Q: What surface does the antibody cover on this target, a carrier domain-containing protein from Bacteroidota?

A: A mostly helical patch, where acidic side chains surround exposed leucines and isoleucines. Every structure and effect described here is computed, and none comes from a binding measurement.

Q: The target sequence is: MKNQIIEQIRENLLEIIPELEGKIISNDEKLSDIGANSIDRAELIALTLEQLEKEIPRIELAGAQTINELAELIAEK

The starting antibody Fv is: VH: EVQLQESGPGLVKPSQSLSLTCTVTGYSITGGYNWNWLRQLPGNKLEWMGYISYRGSTRYNPSLKRRISITRDTSKNQFFLQLNSVTTEDTATYYCARADRRKGYGLDYWGQGTSVTVSS VL: DIQMTQTTSSLSASLGDRVTISCRASQDSIYPVNWYQQKPDGTVKLLIYYNSKLQSGVPSRFSGSGSGTDYSLTISNLDQDDIATYFCQQAFFLRWTFGGGTKLEIK

In silico complex, binder last:
């Protein structure tokens, strides 16, 4: 479950930030350090939740700063 | 300069499928961006229909999701709209356009539009 | 979902005038608003993106402003070439929604 969510988040990051193509990205790296601004992060969350068919309020995901943290929160809800 | 051009039949009979082509020049559709189909219904109503991304992923307006398909041919730098089971309510001007996520998903290049009438 | 409302469906103004076209979002999403010009022949151009940023090649007499739910497009020194319908748009969470348009005519 969490691993599937991580894979989905990673795919969606490439959709949002093409410059990440071919780069090595750690699941513990901060999304801001990867180059995702606040709008990119909102898009990442929206796209991921829709694909997983989950309805989670954005406020419940606001604390996640890494791929791992976001995946954990989505998996718990 | 990036240019988009719609092509396809201007008249389609009810219950048939509408098929349109967007031909892109000046930029590779695999190089980035989301490649969109939109339509303008009577009364100036602009409606987003869906996109195919530079990676080939698709996303559709939920109001159309059972009838719409967007595909591409990267060797021809083209992407396609198929809308099934059309009715007269699908009579519109159809546009293809490129969205730039960093511009707030602004549609920065549009085709000229192609008129499609659904009629017996 | 976000609805974009342009309550003025048409405007008449004189050459050289300054006009303001209003747009209201149904809720404050923090997402930016974009503006488009549709000429009478049906061609569409992006004018303003991210509330107030001018698209390349667009004259500086076009400007955008707003925040929250209230947004506007201002056209200064109105020119014959500005006869068009103007649309606001927001792409809230990957859904593109447009206002109903405001048709500008020169009297």
């Amino acid at each position: 479950m969490k691993n599937q969510i991580i894979e989905q988040i990673r795919e969606n990051l490439l959709e949002i930030i093409p410059e990440l193509e071919g780069k090595i990205i750690s699941n513990d790296e901060k999304l801001s350090d990867i180059g995702a601004n606040s709008i990119d992060r909102a898009e990442l969350i929206a796209l991921t939740l829709e694909q997983l068919e989950k309805e989670i309020p954005r406020i419940e995901l606001a604390g996640a700063q890494t791929i791992n943290e976001l995946a954990e929160l989505i998996a718990e809800k | 300069e990036v240019q988009l051009q719609e092509s396809g039949p201007g008249l389609v009979k009810p219950s048939q499928s509408l098929s349109l082509t967007c031909t892109v020049t000046g930029y590779s559709i695999t190089g980035g961006y989301n490649w969109n189909w939109l339509r303008q219904l009577p009364g100036n109503k602009l409606e987003w229909m869906g996109y195919i991304s530079y990676r080939g992923s698709t996303r559709y307006n939920p109001s159309l999701k059972r009838r719409i398909s967007i595909t591409r041919d990267t060797s021809k730098n083209q992407f396609f709209l198929q809308l099934n089971s059309v009715t007269t309510e699908d009579t519109a001007t159809y546009y293809c356009a490129r969205a730039d996520r960093r511009k707030g998903y602004g549609l920065d290049y549009w085709g000229q539009g192609t008129s499609v009438t659904v009629s017996s | 979902d976000i609805q974009m409302t342009q309550t003025t469906s048409s405007l008449s103004a004189s050459l050289g005038d300054r006009v303001t076209i209003s747009c209201r979002a149904s809720q404050d999403s923090i997402y930016p608003v974009n503006w488009y010009q549709q000429k009478p022949d049906g061609t569409v151009k992006l004018l303003i993106y991210y509330n107030s940023k001018l698209q390349s090649g667009v004259p500086s007499r076009f400007s955008g402003s707003g925040s929250g739910t209230d947004y506007s497009l201002t056209i200064s020194n109105l020119d014959q070439d500005d006869i068009a319908t103007y649309f606001c748009q927001q792409a809230f969470f990957l859904r593109w929604t447009f206002g109903g348009g405001t048709k500008l005519e020169i009297k």

How are the residues named?

A: Numbering runs sequentially along each chain. Antibody residues are marked heavy or light, and unmarked ones are the target's. Each candidate is compared with the baseline, the best design so far.

Q: What does heavy R101Y with light Y31I/F93V do?

A: It is predicted to bind worse. In the baseline, heavy R101 rests on I16, light Y31 hydrogen-bonds to E43, and light F93 lies against A42, A46 and R58. The swaps remove a positive charge, a hydroxyl and some bulk, but the candidate has no reliable pose to show which matters.

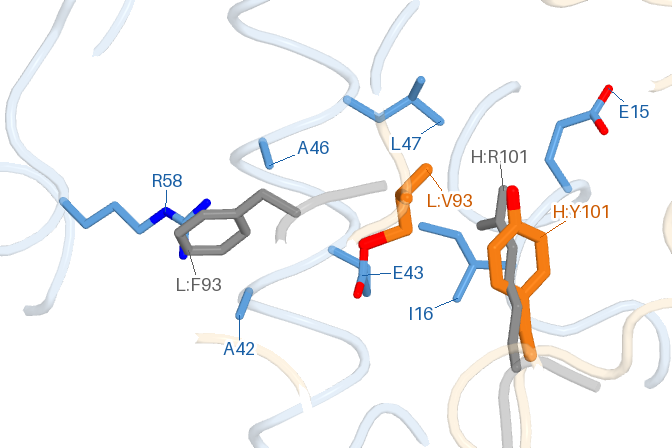
Heavy R101Y and light F93V near I16, A42, A46 and R58, with old side chains gray, new ones orange and target residues blue. In every panel, a dashed line is a polar contact in that particular model; the text goes by what most predictions agree on, which may be fewer bonds.

Q: And heavy S53K with light F93K?

A: Predicted affinity falls sharply, and the pose is uncertain. Heavy S53, in CDR-H2, normally hydrogen-bonds to E15. Lysine may be too long there, or a poor substitute for the greasy ring of light F93, despite the target's negative charge.

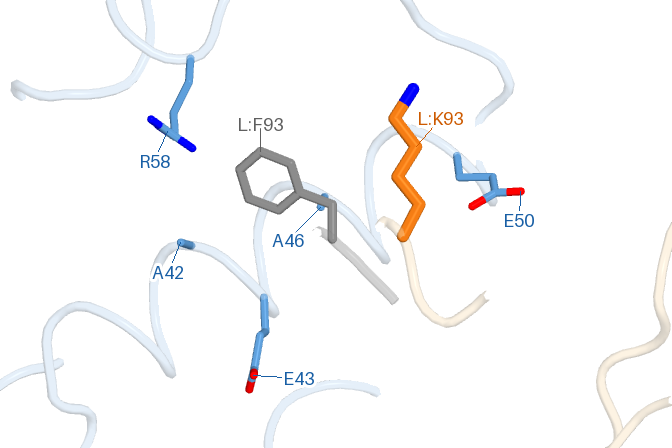
Light F93K near A42, A46 and R58.

Q: What about heavy R59H/R102F?

A: The prediction is about level, so the baseline stays. The arginines' salt bridges, to E50 and E19 respectively, give way to glancing contacts. Heavy Y105 gains packing on I39 and a hydrogen bond to D40, which may compensate.

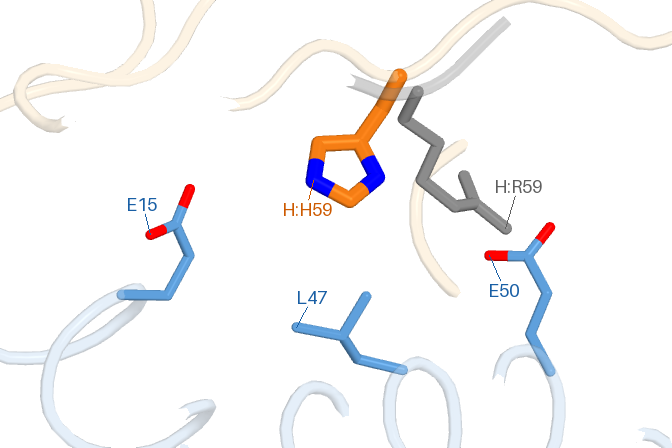
Heavy R59H near L47 and E50.

Q: How does heavy R55D with light F93Y fare?

A: It comes out far behind in the prediction, without a dependable pose. Heavy R55 lies against L14 and forms salt bridges with E15 and E21. Aspartate would face those acids with a like charge, a plausible cause, although the tyrosine's effect cannot be separated.

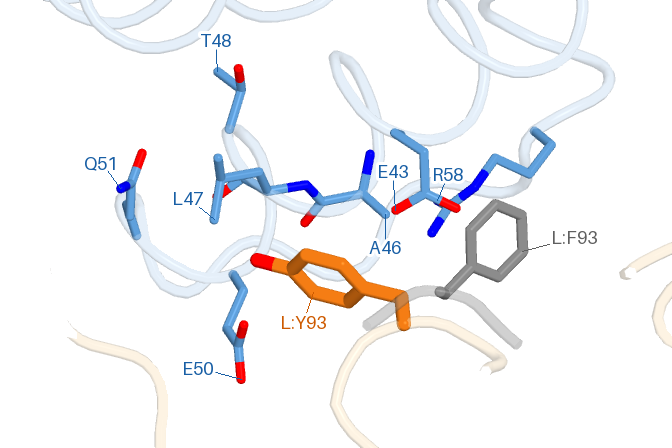
Light F93Y near A46 and R58, with the variant laid onto the earlier design's pose.

Q: What happens with heavy Y54S/R59K?

A: This pair is predicted to destabilize the complex. Heavy Y54 covers L14, P18 and E21, hydrogen-bonding to E21 and the L14 backbone, whereas serine only grazes P18. The lysine keeps its charge but loses the bridge to E50. Since an earlier candidate tolerates losing that bridge, the missing ring is the likelier cause.

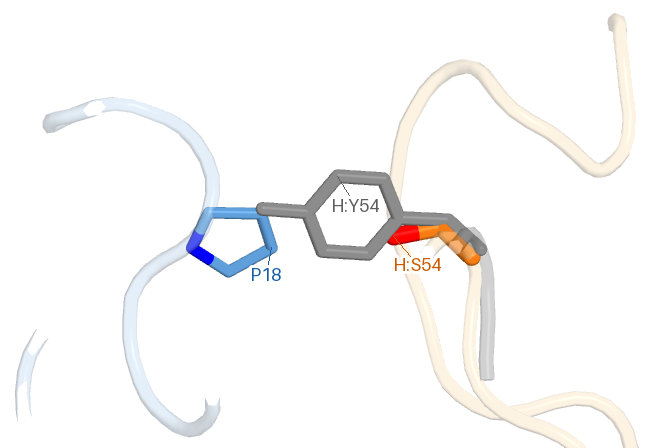
Heavy Y54S near P18, with the old binder laid onto the new pose.

Q: And light Y50W/F93V?

A: Predicted binding is essentially unchanged, and neither swap is kept. Tryptophan sits on I39 as the tyrosine does. Valine gives up the ring's packing but makes a backbone hydrogen bond to E43, while heavy S57 loses its bond to E15. The changes may roughly cancel.

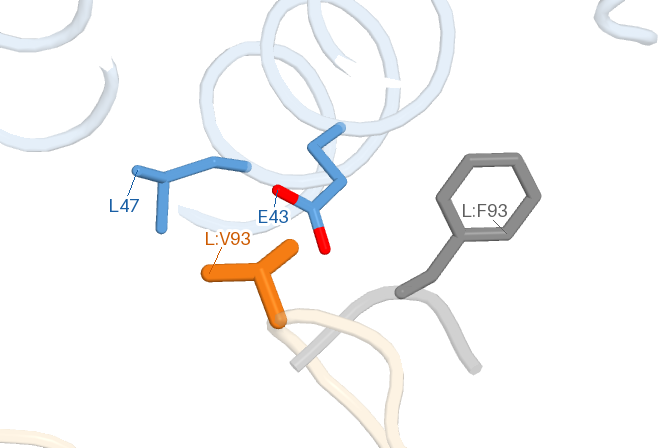
Light F93V near E43 and L47, with the old binder laid onto the new pose.

Q: What does heavy R101H/Y105W do?

A: It is predicted to bind better and becomes the baseline. Both positions are in CDR-H3. Histidine extends the arginine's contact with I16 to I17 and P18, and hydrogen-bonds to D40. Where tyrosine leans on E43, tryptophan hydrogen-bonds to it and covers I16. Light R95 also gains a salt bridge with E50. Rings that combine a flat face with a polar nitrogen seem to suit this mixed surface, though the credit belongs to the pair.

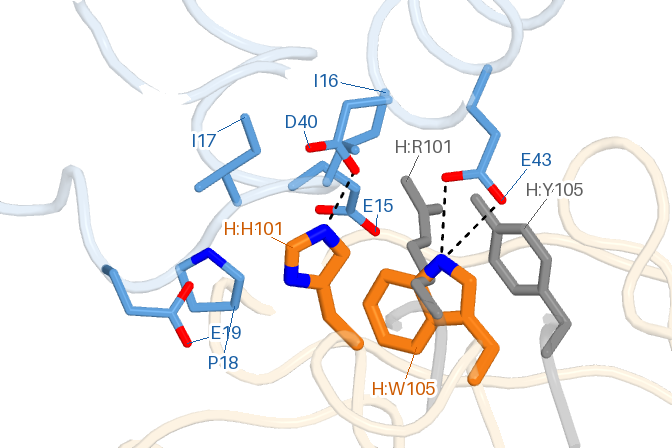
Heavy R101H/Y105W near I16, I17, P18, D40 and E43.

Q: How about light I30L/A91M?

A: It comes out ahead in the prediction, and both swaps carry forward. Their own contacts do not explain why: leucine touches I39 less than isoleucine does, and methionine, like alanine, only skims E43. The effect may be indirect, as heavy H101 gains a hydrogen bond to E19 and heavy W105 gains packing on P18, though each also loses contact elsewhere.

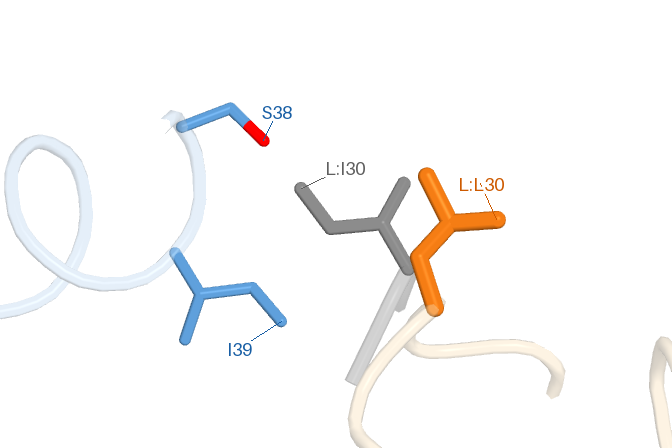
Light I30L near S38 and I39.

Q: And light M91A/F92S/W96F, in CDR-L3?

A: Predicted affinity rises, making this the baseline, with alanine restored at light position 91. Light S92 hydrogen-bonds to E43, which the phenylalanine hardly reaches, and a small hydroxyl is a natural partner for a carboxylate. Light A91 and light F96 make no lasting target contact. Light F93 shifts from A46 onto E15 and I16, so the loop may also sit more snugly.

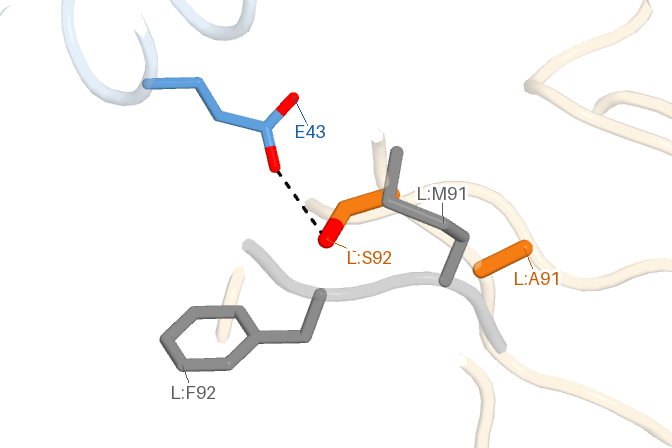
Light M91A/F92S near E43, with the old binder laid onto the new pose.

Q: What about heavy R55N with light F93V?

A: It is far inferior by the score. Asparagine loses the salt bridges to E15 and E21, and heavy S53 lets go of E15 too. Valine still meets I16 and L47 and keeps the backbone bond to E43. It is also tolerated in an earlier pairing, so suspicion falls mainly on losing the arginine.

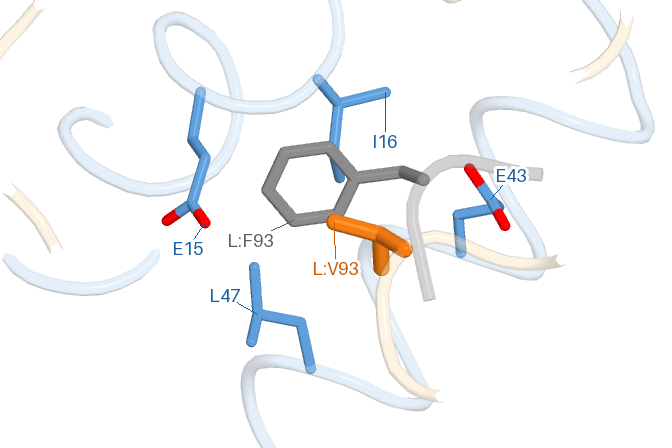
Light F93V near E15, I16, E43 and L47.

Q: How does heavy Y54I/S57A with light Y31N fare?

A: It is predicted to bind much worse. Isoleucine touches E21 but loses the tyrosine's hydrogen bonds and its contact with P18, and alanine cannot hydrogen-bond to E15. Light N31 bonds to E43 but gives up packing on I39 and E43. Any of these losses could contribute.

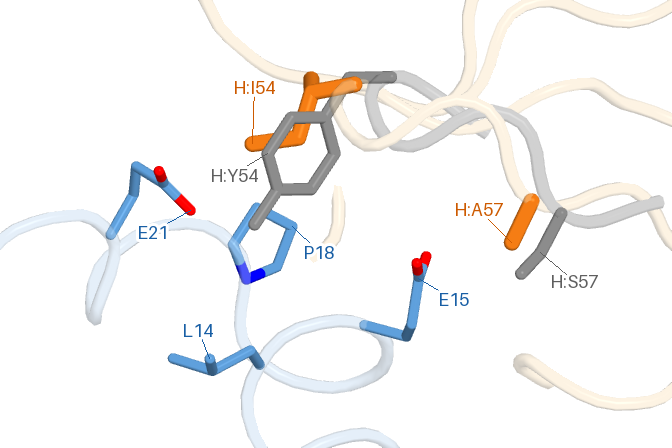
Heavy Y54I/S57A near L14, E15, P18 and E21.

Q: And heavy S57D/D100E with light S92N?

A: Predicted affinity drops steeply. Heavy D57 puts a negative charge against E15 in place of a hydrogen bond, and light N92 loses the serine's bond to E43. Heavy E100 avoids the aspartate's close approach to acidic E19, but any relief appears to be outweighed.

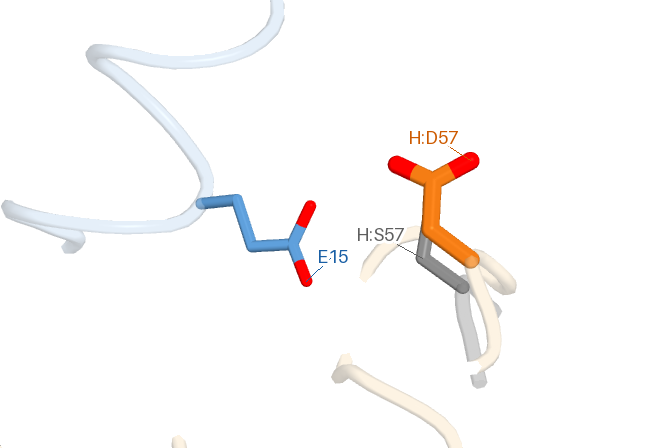
Heavy S57D near E15.

Q: What does heavy R102T/W105H do?

A: It is predicted to destabilize the complex greatly. Threonine loses the salt bridge to E19. Histidine bonds to E43 but leaves the tryptophan's place on I16 and P18, and the bonds from heavy H101 to D40 and light S92 to E43 disappear. An earlier candidate tolerates losing the E19 bridge, so the smaller ring may matter more.

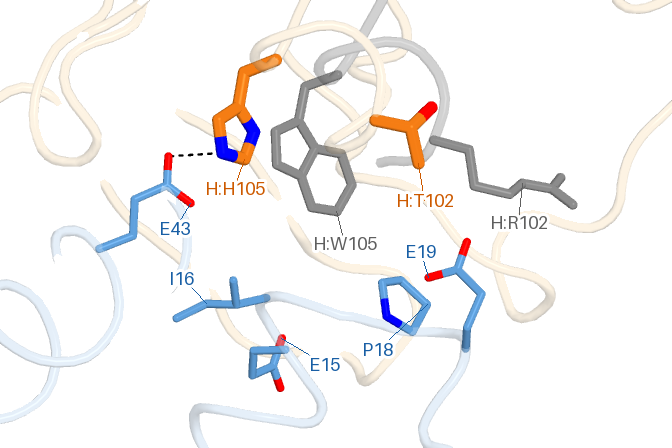
Heavy R102T/W105H near I16, P18, E19 and E43.

Q: How about heavy W105R with light F93G?

A: It comes out well behind in the prediction, by a wide margin. Arginine forms salt bridges with D40 and E43 but abandons I16 and P18. Glycine keeps the backbone bond to E43 and loses the packing on E15, I16 and L47. The added charge pairing apparently cannot repay the loss of both rings.

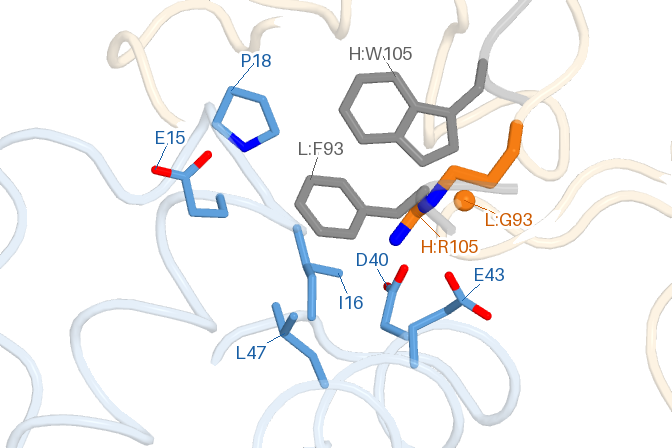
Heavy W105R and light F93G near I16, P18, D40, E43 and L47.

Q: And heavy R59Q/D100L?

A: It is predicted to bind far worse. Glutamine loses the bridge to E50, while leucine removes the like charge near E19 without making a stable contact. Light S92 and light L94 also lose their hold on E43. Given the earlier tolerance at heavy position 59, a wider disturbance of the loops is possible, but the contacts leave the cause unsettled.

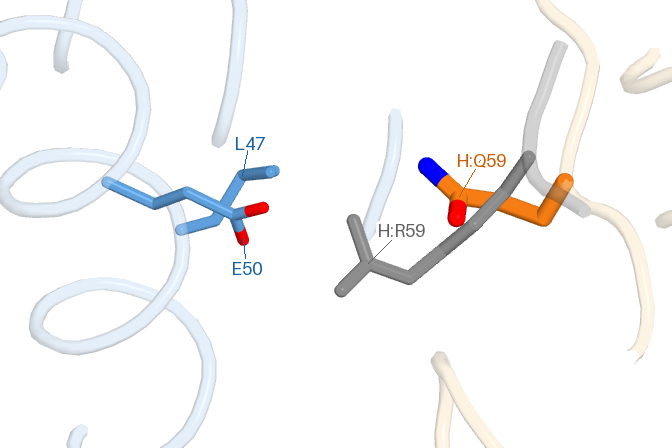
Heavy R59Q near L47 and E50.

Q: Which design is best overall?

A: The one carrying heavy R101H/Y105W and light I30L/F92S/W96F. It is predicted to bind far better than the start, and its modelled interface is confident.

Its sequence is: VH: EVQLQESGPGLVKPSQSLSLTCTVTGYSITGGYNWNWLRQLPGNKLEWMGYISYRGSTRYNPSLKRRISITRDTSKNQFFLQLNSVTTEDTATYYCARADHRKGWGLDYWGQGTSVTVSS VL: DIQMTQTTSSLSASLGDRVTISCRASQDSLYPVNWYQQKPDGTVKLLIYYNSKLQSGVPSRFSGSGSGTDYSLTISNLDQDDIATYFCQQASFLRFTFGGGTKLEIK

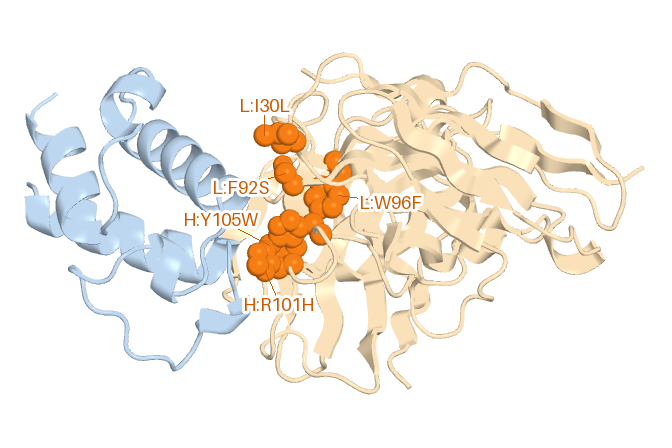
The whole final complex, target pale blue and binder pale orange, with side chains that differ from the start as orange spheres.

Q: What does this target want from a binder?

A: The predictions favor hydrogen-bond donors and well-placed positive charge at the acids, with rings over the hydrophobic residues between them. In CDR-H2, that means small hydroxyls at heavy S53 and heavy S57 for E15, heavy Y54 across P18 and E21, and heavy R55 bridging E15 and E21. In CDR-H3, heavy H101 and heavy W105 cover I16 to P18, with the histidine also bonding to E19 and D40. Light S92 and the nearby backbone hold E43, light F93 and light L94 supply hydrophobic cover around L47, and light Y31 lies on I39. Heavy R59 and heavy R102 pair with E50 and E19, though they appear replaceable in at least one combination.

The predictions disfavor acids facing E15, smaller replacements for heavy Y54 or heavy W105, and added positive charge that costs packing or a snug hydrogen bond. Because the swaps come in groups, each preference remains an inference.